Interviewer: The target is a YhbY family RNA-binding protein from Euryarchaeota: MQEEKRLPGKIRRRMRSMGIDISPAVNIGKRGIDAAMGEIDRQLKDLGLVKVKFLKSVVGERKELAREVAMRLDAELIEVRGRTFLLFRPREGWSKYLRKLRRGTGGGSNN

The starting antibody Fv is: VH: QVQLKESGPGLVAPSQSLSITCTVSGFSLNQNEISWIRQPPGKGLEWLGVIELPILIFYNSAFLSRLSISKDNSKSQVFLKMNSLQTDDTAIYYCVRNRGGDGYVWGAGTTVTVSS VL: DVLMTQTPLSLPVSLGDQASISCRSSQSLLYSNGENYLEWYLQKPGQSPQLLIYKASNRASGVPDRFSGSGSGTDFTLKINRVEAEDLGLYYCFQDADPSNTFGGGTKLEIK

Predicted complex (target, then binder):
């Protein structure tokens, strides 16, 4: 399944850079992504940009699992790095956020 | 505990520049949006601008030529700079964390007086 | 920018009255997800503004149920059922639909 990308590359790169200083908010343990889904959703509602960590007990393809979490939560997968992945879901909703992106990149600042 | 504190110059002469620092605690600027709002004496609230995730900045169109917002994540600070001050820029200046719904937190504000 | 027009500018009441404040925007605040990005704030004397209503009709945490918001698109109303002394102050509507946000001009709720 192809990953749906709603964010421009410049915005994704900036979020990736910001993610370096973000600590994992949710761990995924041996009970898997289903057990963590509710807490990840709560963190996305609260923070918008959220880092999640797979504990060593998690077996399987981490990149595929991260894509599955993103798809189920209507979030964009920004980066997979080692045992962590970074998700973005705008708190105000995708429609409003994407309209802001179009306005900001067309007439706004790069700051 | 979430807090925002504005620190500004107090008194500024006309035509000079204003710099206000908003220092935050209890949350990360990498995961939160900060707005700037002011209130002139005896007048209504005036939205100045916002820095949003990841680093989108929007300004009140009346201030585009003389206002800039920036941040330093390592210091947990957001900055407001305004050039070419006039006496009608006298106001209380607020920084506000906007988290949608009931997550708003306002600083106490800092008074800036523009007078010769 | 989106112009926000608030009426009335001053609303004198007796305690216990119902109060109604109107906010009209020059552009629709409604998005395809069904949300109206309209907020109401109260600023009590000597205090920072406090959020009362978000997304047109949702009460913020700790706000009494005598406050209610309604409306959609360009026309919005804040109602206060049985005004109390602590409700006196300046009321503002605020739009967050356009990236350049805008406050209304304010309504002073005061004793007759």
């Amino acid at each position: 399944m192809q990953e749906e990308k709603r964010l421009p590359g410049k915005i994704r790169r900036r979020m990736r850079s910001m993610g370096i200083d973000i600590s994992p908010a949710v761990n995924i343990g041996k009970r898997g992504i289903d057990a963590a889904m509710g807490e990840i959703d709560r963190q996305l509602k609260d923070l918008g940009l959220v880092k999640v960590k797979f504990l060593k007990s998690v077996v399987g393809e981490r990149k595929e699992l991260a894509r599955e979490v993103a798809m189920r939560l209507d979030a964009e997968l920004i980066e997979v790095r080692g045992r962590t992945f970074l998700l973005f879901r705008p708190r105000e909703g995708w429609s409003k956020y994407l309209r802001k992106l179009r306005r900001g990149t067309g007439g706004g600042s790069n700051n | 505990q979430v807090q925002l504190k504005e620190s500004g110059p107090g008194l500024v002469a006309p035509s000079q520049s204003l710099s206000i620092t908003c220092t935050v605690s209890g949350f990360s600027l990498n995961q939160n949006e900060i707005s700037w709002i002011r209130q002139p004496p005896g007048k209504g609230l005036e939205w100045l601008g916002v820095i949003e995730l990841p680093i989108l900045i929007f300004y009140n169109s009346a201030f585009l030529s003389r206002l800039s917002i920036s941040k330093d994540n390592s210091k947990s600070q957001v900055f407001l700079k305004m050039n070419s001050l006039q006496t009608d820029d006298t106001a209380i200046y607020y920084c506000v964390r906007n988290r949608g719904g009931d997550g708003y937190v306002w600083g106490a504000g800092t008074t800036v007086t523009v007078s010769s | 920018d989106v112009l926000m027009t608030q009426t009335p500018l001053s609303l004198p009441v007796s305690l216990g009255d119902q109060a109604s404040i109107s906010c009209r925007s020059s552009q629709s605040l409604l998005y395809s997800n069904g949300e109206n990005y309209l907020e109401w704030y109260l600023q009590k004397p000597g205090q920072s503004p406090q959020l009362l209503i978000y997304k047109a009709s949702n009460r913020a945490s700790g706000v009494p149920d005598r406050f209610s918001g309604s409306g959609s698109g360009t026309d919005f109303t804040l109602k206060i059922n049985r005004v109390e002394a602590e409700d006196l102050g300046l009321y503002y509507c605020f739009q967050d639909a356009d990236p350049s946000n805008t406050f209304g001009g304010g309504t002073k709720l005061e004793i007759k």

Where do they meet?

Designer: The heavy chain covers a largely hydrophobic patch of Ile11, Met15, Met18 and Leu49, and reaches Asp46 and Arg91. Both chains grip a basic helix bearing Lys96, Arg99, Lys100 and Arg103. Binder residues carry H: or L:, target residues have no prefix, and numbering is sequential along each chain. All structures and binding effects here come from computation, with no laboratory measurement. Each variant is compared with the template, the best design so far.

Interviewer: Is H:Leu53→Ile with H:Leu56→Thr and H:Arg99→Trp an upgrade?

Designer: No, it's a large predicted downgrade. H:Ile53 meets Leu49, but the backbone hydrogen bond to Tyr97 goes. H:Leu56 lies against Tyr97 and Leu101, whereas the smaller threonine only grazes the target. Tryptophan rests on Arg91 but cannot replace H:Arg99's salt bridge to Asp46.

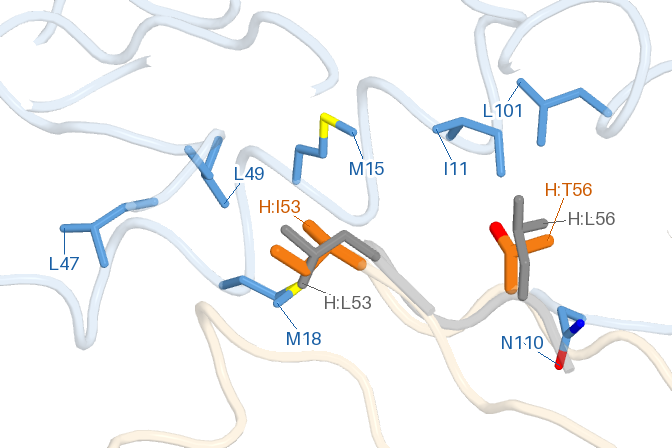
H:Leu53→Ile and H:Leu56→Thr near Ile11, Leu49 and Leu101, with old side chains gray, new ones orange and target residues blue. These views use one predicted model apiece and draw its polar contacts as dashes; the text goes by what most predictions agree on, which may be fewer bonds.

Interviewer: Are H:Ile55→Leu, H:Leu56→Lys and L:Asp98→Pro favourable together?

Designer: No, the prediction is strongly unfavourable, with no reliable pose to inspect. In the template, these positions contact Arg14, the Tyr97 and Leu101 pair, and Arg103, respectively. Putting lysine on a hydrophobic surface and removing the acid that pairs with Arg103 could both be costly.

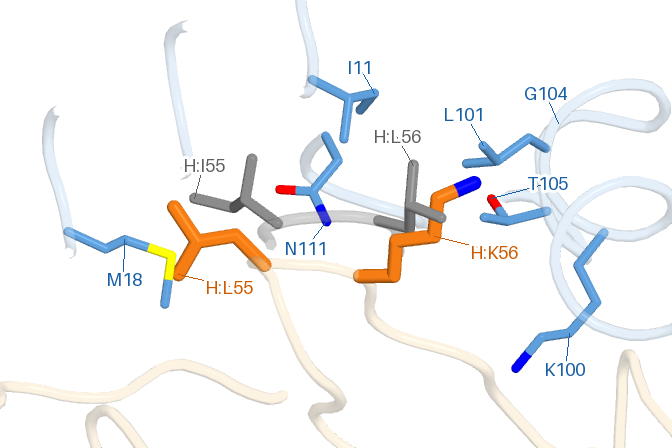
H:Leu56→Lys and H:Ile55→Leu near Ile11, Lys100 and Leu101.

Interviewer: Should H:Pro54→Met with H:Leu56→Asp go into affinity maturation?

Designer: No, the pair is expected to undermine binding. Methionine keeps proline's contacts with Ile11, Met15 and Met18, trading Arg14 for Phe88. Aspartate abandons Tyr97 and Leu101, plausibly because a charge suits them poorly. The pose shifts, and H:Asn30 and H:Leu53 lose hydrogen bonds.

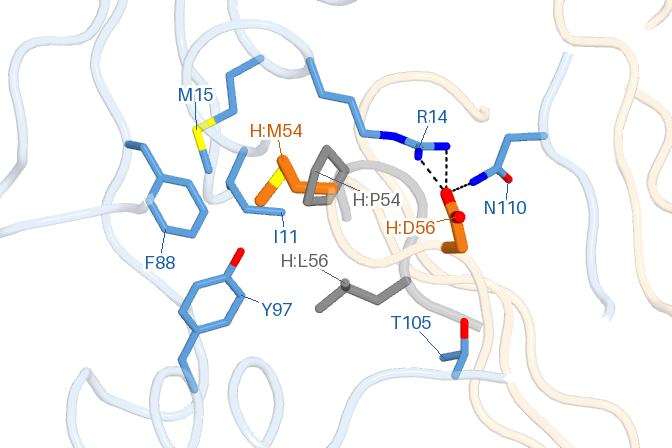
H:Pro54→Met and H:Leu56→Asp near Ile11, Met15, Phe88 and Tyr97.

Interviewer: A colleague thinks H:Ile55→Phe with H:Arg99→Lys and L:Tyr31→Ala binds more poorly. Is that true?

Designer: The prediction agrees, by a wide margin. Phenylalanine still touches Arg14, and lysine preserves the bridge to Asp46. The visible loss is at L:31, where tyrosine covers Ser95, Lys96 and Arg99 but alanine hardly reaches Arg99. That is my suspect, though it isn't isolated.

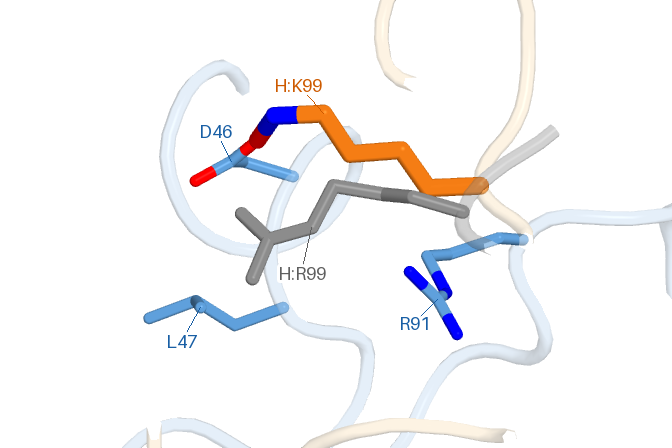
H:Arg99→Lys beside Asp46, Leu47 and Arg91.

Interviewer: Do H:Leu53→Tyr, L:Tyr37→His and L:Asp98→Tyr make a poorer binder?

Designer: Yes, a far poorer one is predicted, and its placement is uncertain. The template's L:Tyr37 hydrogen-bonds to the Glu92 backbone and leans on Lys96, which a shorter histidine may not manage. Tyrosine at L:98 also has no charge to offer Arg103.

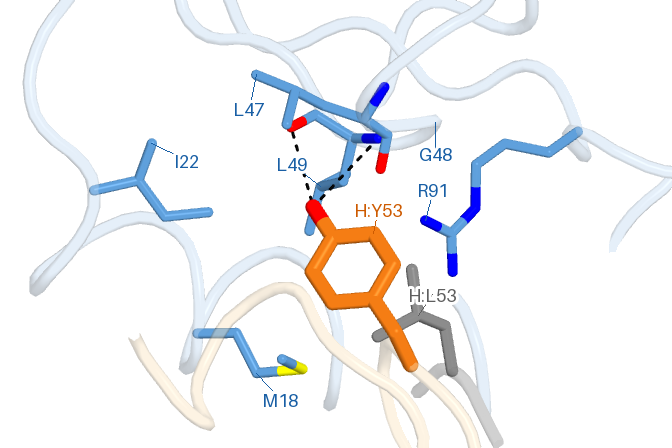
H:Leu53→Tyr near Met18, Leu47, Leu49 and Arg91.

Interviewer: Would H:Leu53→Met with L:Pro99→Asp be an upgrade?

Designer: No, it's modelled as a steep downgrade. Methionine keeps the backbone bond to Tyr97 and adds Gly48 and Leu49. Aspartate bridges to Arg103, but proline's packing against Lys100 and Arg103 disappears, as does H:Glu52's against Lys100. Proline's shape and rigidity may be worth more than another charge pair.

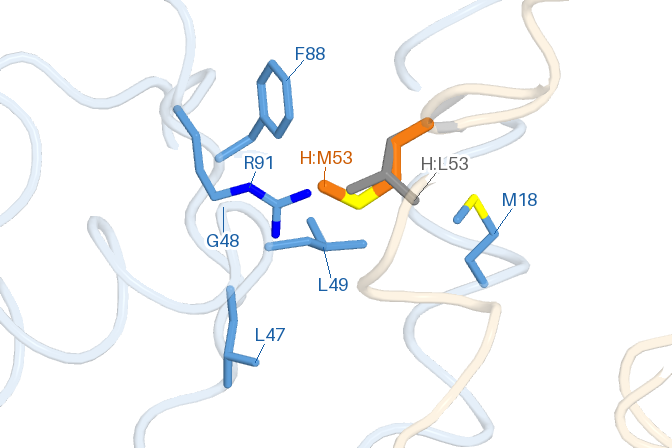
H:Leu53→Met near Gly48, Leu49 and Phe88.

Interviewer: Is combining H:Asn30→Glu, H:Gln31→Phe and H:Asn98→Asp favourable?

Designer: No, it's computed to be unfavourable. Three backbone-mediated hydrogen bonds vanish: H:30 to Met18, H:31 to Leu49 and H:98 to Arg91. Phenylalanine does nestle against Met18, Ile22 and Leu49, but it lacks glutamine's hydrogen-bonding amide, and the packing apparently doesn't compensate.

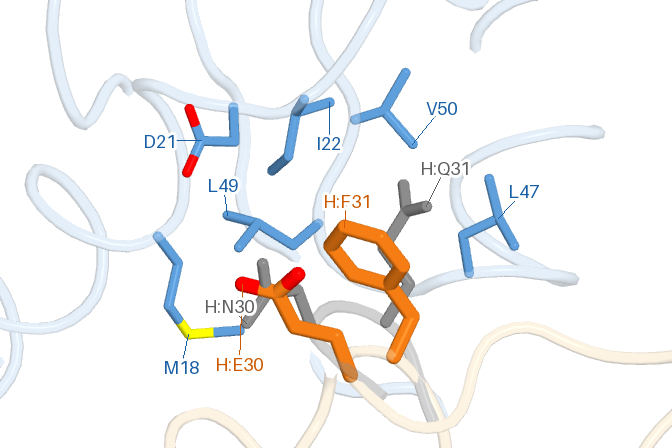
H:Gln31→Phe and H:Asn30→Glu near Met18, Ile22 and Leu49.

Interviewer: Do H:Leu53→Phe, H:Pro54→Val and L:Asn33→Ser belong in the maturation round?

Designer: Yes, they're predicted to boost binding, and this becomes the template. Phenylalanine settles against Met18 and Leu49 in place of the Tyr97 backbone bond. Valine retains proline's contacts with Ile11, Arg14, Met15 and Met18, and H:Ile55 gains Ile11. Serine gives up only a faint touch on Glu92. Better hydrophobic filling probably outweighs H:Asn30's lost contacts, though the mutations share the credit.

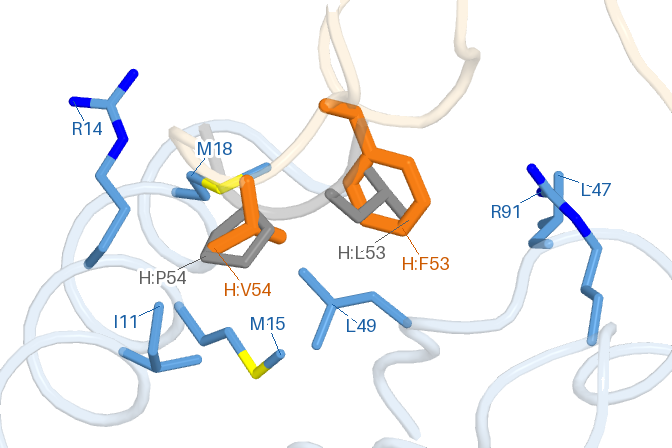
H:Pro54→Val and H:Leu53→Phe near Ile11, Met15, Met18 and Leu49.

Interviewer: Is my colleague right that H:Asn32→Arg with H:Glu52→Ser and H:Ile55→Trp binds more poorly?

Designer: No, predicted binding is comparable, so the template stays. H:Arg32 gains a salt bridge to Asp46 but sits near the like-charged Arg91. Serine drops the bridge to Lys100, which H:Glu33 picks up. Tryptophan keeps Arg14 and exchanges Lys10 and Ile11 for Met18. The trades seem to cancel.

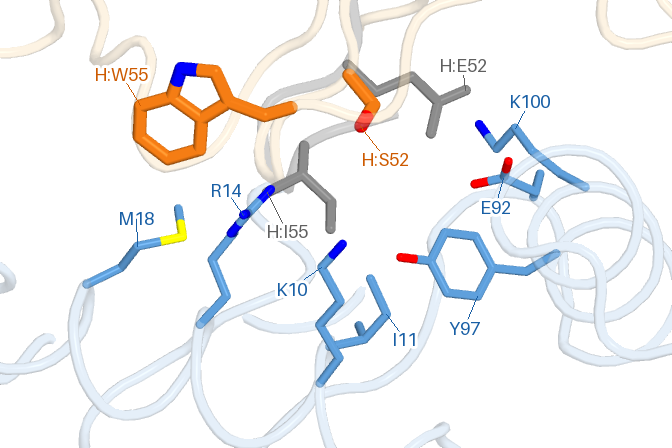
H:Ile55→Trp and H:Glu52→Ser near Arg14, Met18 and Lys100.

Interviewer: Is the variant with L:Tyr31→Trp, L:Asp96→Ser and L:Asp98→Gly a poorer binder?

Designer: Yes, much poorer in the model. Serine keeps the backbone bond to Lys96 but loses the salt bridge, and glycine forfeits bridges to Arg99 and Arg103. Tryptophan loses tyrosine's Ser95 contact and its hydrogen bond to Arg99. Stripping two acids from opposite a basic helix is a likely cause.

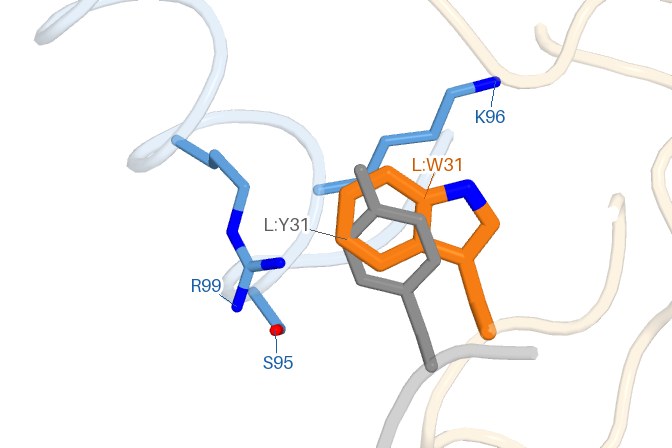
L:Tyr31→Trp beside Ser95, Lys96 and Arg99.

Interviewer: Are H:Glu33→Asp, H:Phe53→Tyr and H:Val54→Pro an upgrade?

Designer: No, they're a major predicted downgrade, even though H:Asp33 bridges to Arg91. Tyrosine loses phenylalanine's firm seat on Met18 and Leu49, perhaps because its hydroxyl needs a polar partner. Proline lets go of Ile11 and Arg14 while reaching Phe88, and H:Gln31 loses its bond to Leu49.

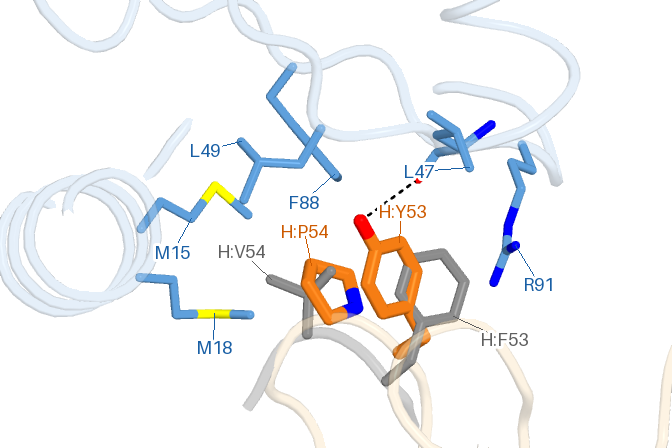
H:Val54→Pro and H:Phe53→Tyr near Met15, Met18, Leu49 and Phe88, with the old binder laid onto the new pose.

Interviewer: Could H:Glu33→Tyr with H:Phe53→Tyr and L:Tyr37→Leu be favourable?

Designer: No, it's predicted to be highly unfavourable, and no dependable pose emerges. Replacing H:Glu33 removes a like charge near Glu92, but adds bulk. H:53 again gains a hydroxyl by the hydrophobic patch, and leucine cannot make L:Tyr37's side-chain hydrogen bond to Glu92. Any of these might contribute.

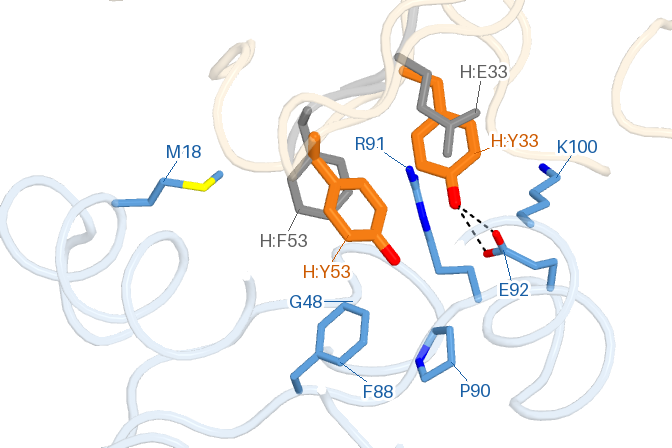
H:Phe53→Tyr and H:Glu33→Tyr near Met18, Arg91, Glu92 and Lys100.

Interviewer: Should H:Tyr104→Asp with L:Ser100→Arg go into maturation?

Designer: Yes, they're expected to strengthen binding, and the variant becomes the template. H:104 has no stable target contact before or after. Where serine just brushes Arg103, L:Arg100 hydrogen-bonds to the Ser109 backbone, although it brings a like charge near Arg103. H:Val54 gains a backbone bond to Arg14, while some packing is lost elsewhere. The contacts only partly explain the gain.

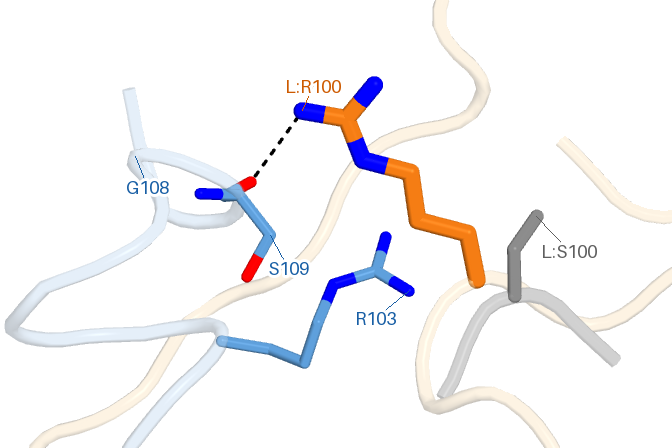
L:Ser100→Arg near Arg103, Gly108 and Ser109.

Interviewer: My colleague expects poorer binding from L:Tyr31→Gln, L:Ser32→Asn and L:Asp98→Tyr. Do you?

Designer: Yes, the predicted loss is large. Glutamine preserves the hydrogen bond to Arg99 but not the ring's packing along Ser95, Lys96 and Arg99. L:32 only skims Ser95 either way. L:Tyr98 lies against Arg103 without the salt bridge. Merely touching these residues seems insufficient without the ring and the charge.

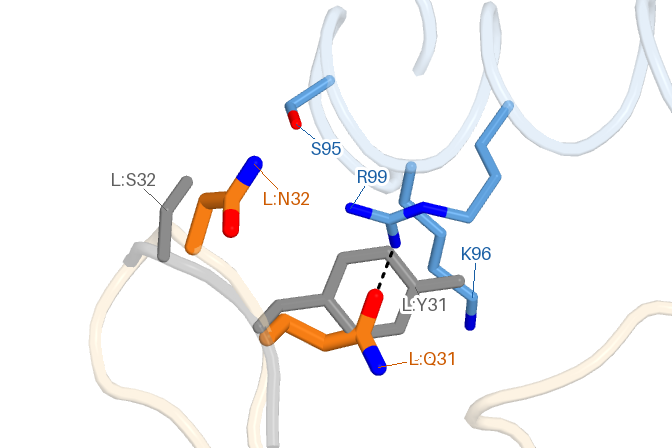
L:Tyr31→Gln and L:Ser32→Asn beside Ser95, Lys96 and Arg99.

Interviewer: Do H:Asn30→Gly, H:Phe53→Tyr and H:Phe58→Tyr give a poorer binder?

Designer: Yes, far poorer by prediction. H:30 is marginal before and after. H:Tyr53 leaves Met18 and Leu49 to hydrogen-bond with Arg91 and Glu92, while H:Tyr58 bonds to the Lys100 backbone but loses Arg103. The pose shifts and H:Val54 releases Arg14. The new bonds appear to come at the expense of fit.

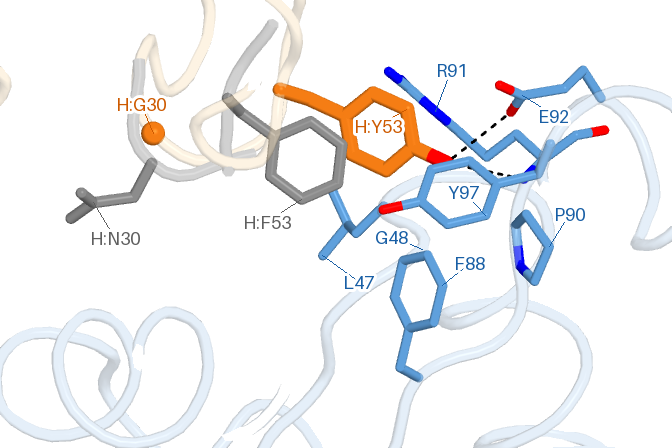
H:Phe53→Tyr and H:Asn30→Gly near Phe88, Arg91 and Glu92.

Interviewer: Is H:Gln31→Met with H:Phe53→Trp and H:Phe58→Leu an upgrade?

Designer: No, it's a computed downgrade. Tryptophan keeps Met18 and Leu49 and adds Met15 and Phe88. However, methionine loses glutamine's hydrogen bond to the Leu49 backbone, though its own backbone bonds to Arg91, and H:Leu58 no longer reaches Lys100. Tryptophan itself may not be to blame.

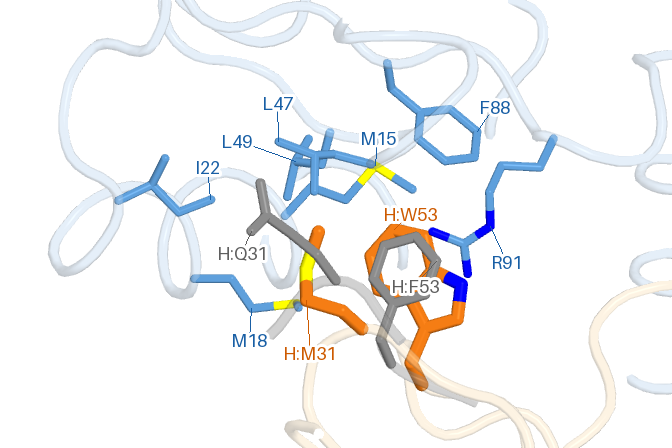
H:Phe53→Trp and H:Gln31→Met near Met15, Met18, Leu49 and Phe88.

Interviewer: Are H:Ile57→Leu, H:Phe58→Leu and L:Tyr37→Trp favourable?

Designer: No, the prediction is unfavourable. H:57 gains a backbone bond to Thr105, and L:Trp37 adds Glu92 to its Lys96 contact. But H:Leu58 holds only Lys100, where phenylalanine also spans Arg103 and Gly104. Both variants with leucine here cover less of the helix, suggesting the broad ring matters.

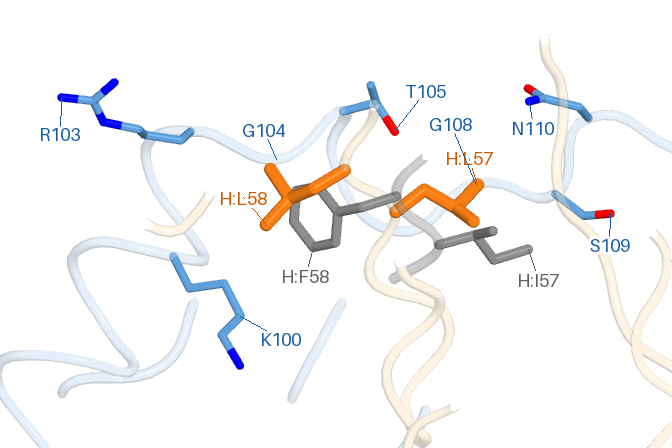
H:Phe58→Leu and H:Ile57→Leu near Lys100, Arg103, Gly104 and Thr105.

Interviewer: Should H:Glu33→Asp, H:Ile55→Glu and H:Gly103→Asn go into maturation?

Designer: Yes, they're predicted to improve binding, making this the template. Neither H:Asp33 nor H:Asn103 holds a lasting contact, and glutamate trades isoleucine's packing on Lys10 and Ile11 for glancing contact with Arg14 and Met18. Elsewhere, H:Asn30 regains its Met18 hydrogen bond and H:Gln31 regains Ile22. An acid may suit the basic surroundings of Lys10 and Arg14, but direct contacts don't account for the result.

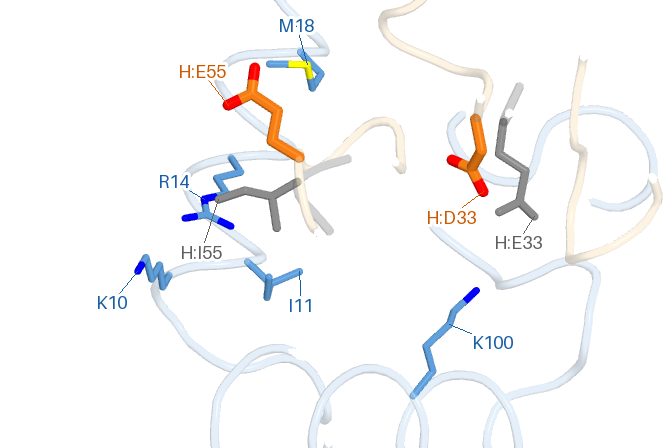
H:Ile55→Glu and H:Glu33→Asp near Lys10, Arg14, Met18 and Lys100.

Interviewer: Which design is best overall?

Designer: That last template, which has a confidently modelled interface and is predicted to bind far better than the start. It carries H:Glu33→Asp, H:Leu53→Phe, H:Pro54→Val, H:Ile55→Glu, H:Gly103→Asn, H:Tyr104→Asp, L:Asn33→Ser and L:Ser100→Arg.

Its sequence is: VH: QVQLKESGPGLVAPSQSLSITCTVSGFSLNQNDISWIRQPPGKGLEWLGVIEFVELIFYNSAFLSRLSISKDNSKSQVFLKMNSLQTDDTAIYYCVRNRGGDNDVWGAGTTVTVSS VL: DVLMTQTPLSLPVSLGDQASISCRSSQSLLYSSGENYLEWYLQKPGQSPQLLIYKASNRASGVPDRFSGSGSGTDFTLKINRVEAEDLGLYYCFQDADPRNTFGGGTKLEIK

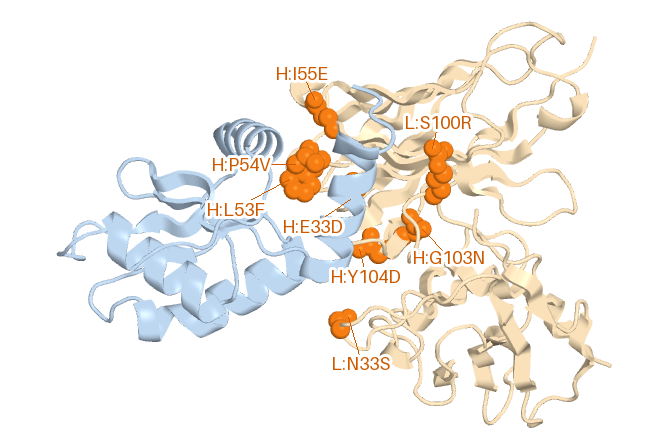
The final complex, with the target pale blue, the binder pale orange and side chains that differ from the start as orange spheres.

Interviewer: What does this target want from a binder?

Designer: The predictions favor hydrophobic side chains at the centre: H:Phe53 against Met15, Leu49 and Phe88, H:Val54 against Ile11, Arg14 and Met15, and H:Leu56 against Ile11 and Leu101. Beside them, the amides H:Asn30 and H:Gln31 bond to the target backbone.

Along the basic helix, they favor rings at H:Phe58, L:Tyr31, L:Tyr37 and L:Pro99, with acids opposite the charges: H:Glu52 for Lys100, L:Asp96 for Lys96 and L:Asp98 for Arg103. H:Arg99 pairs with Asp46, and H:Asp102 with Arg91.

Since mutations come in groups, individual blame is inferred. Still, the predictions argue against tyrosine at H:53, polar or charged residues at H:56, replacing those rings, and removing the acid at L:98.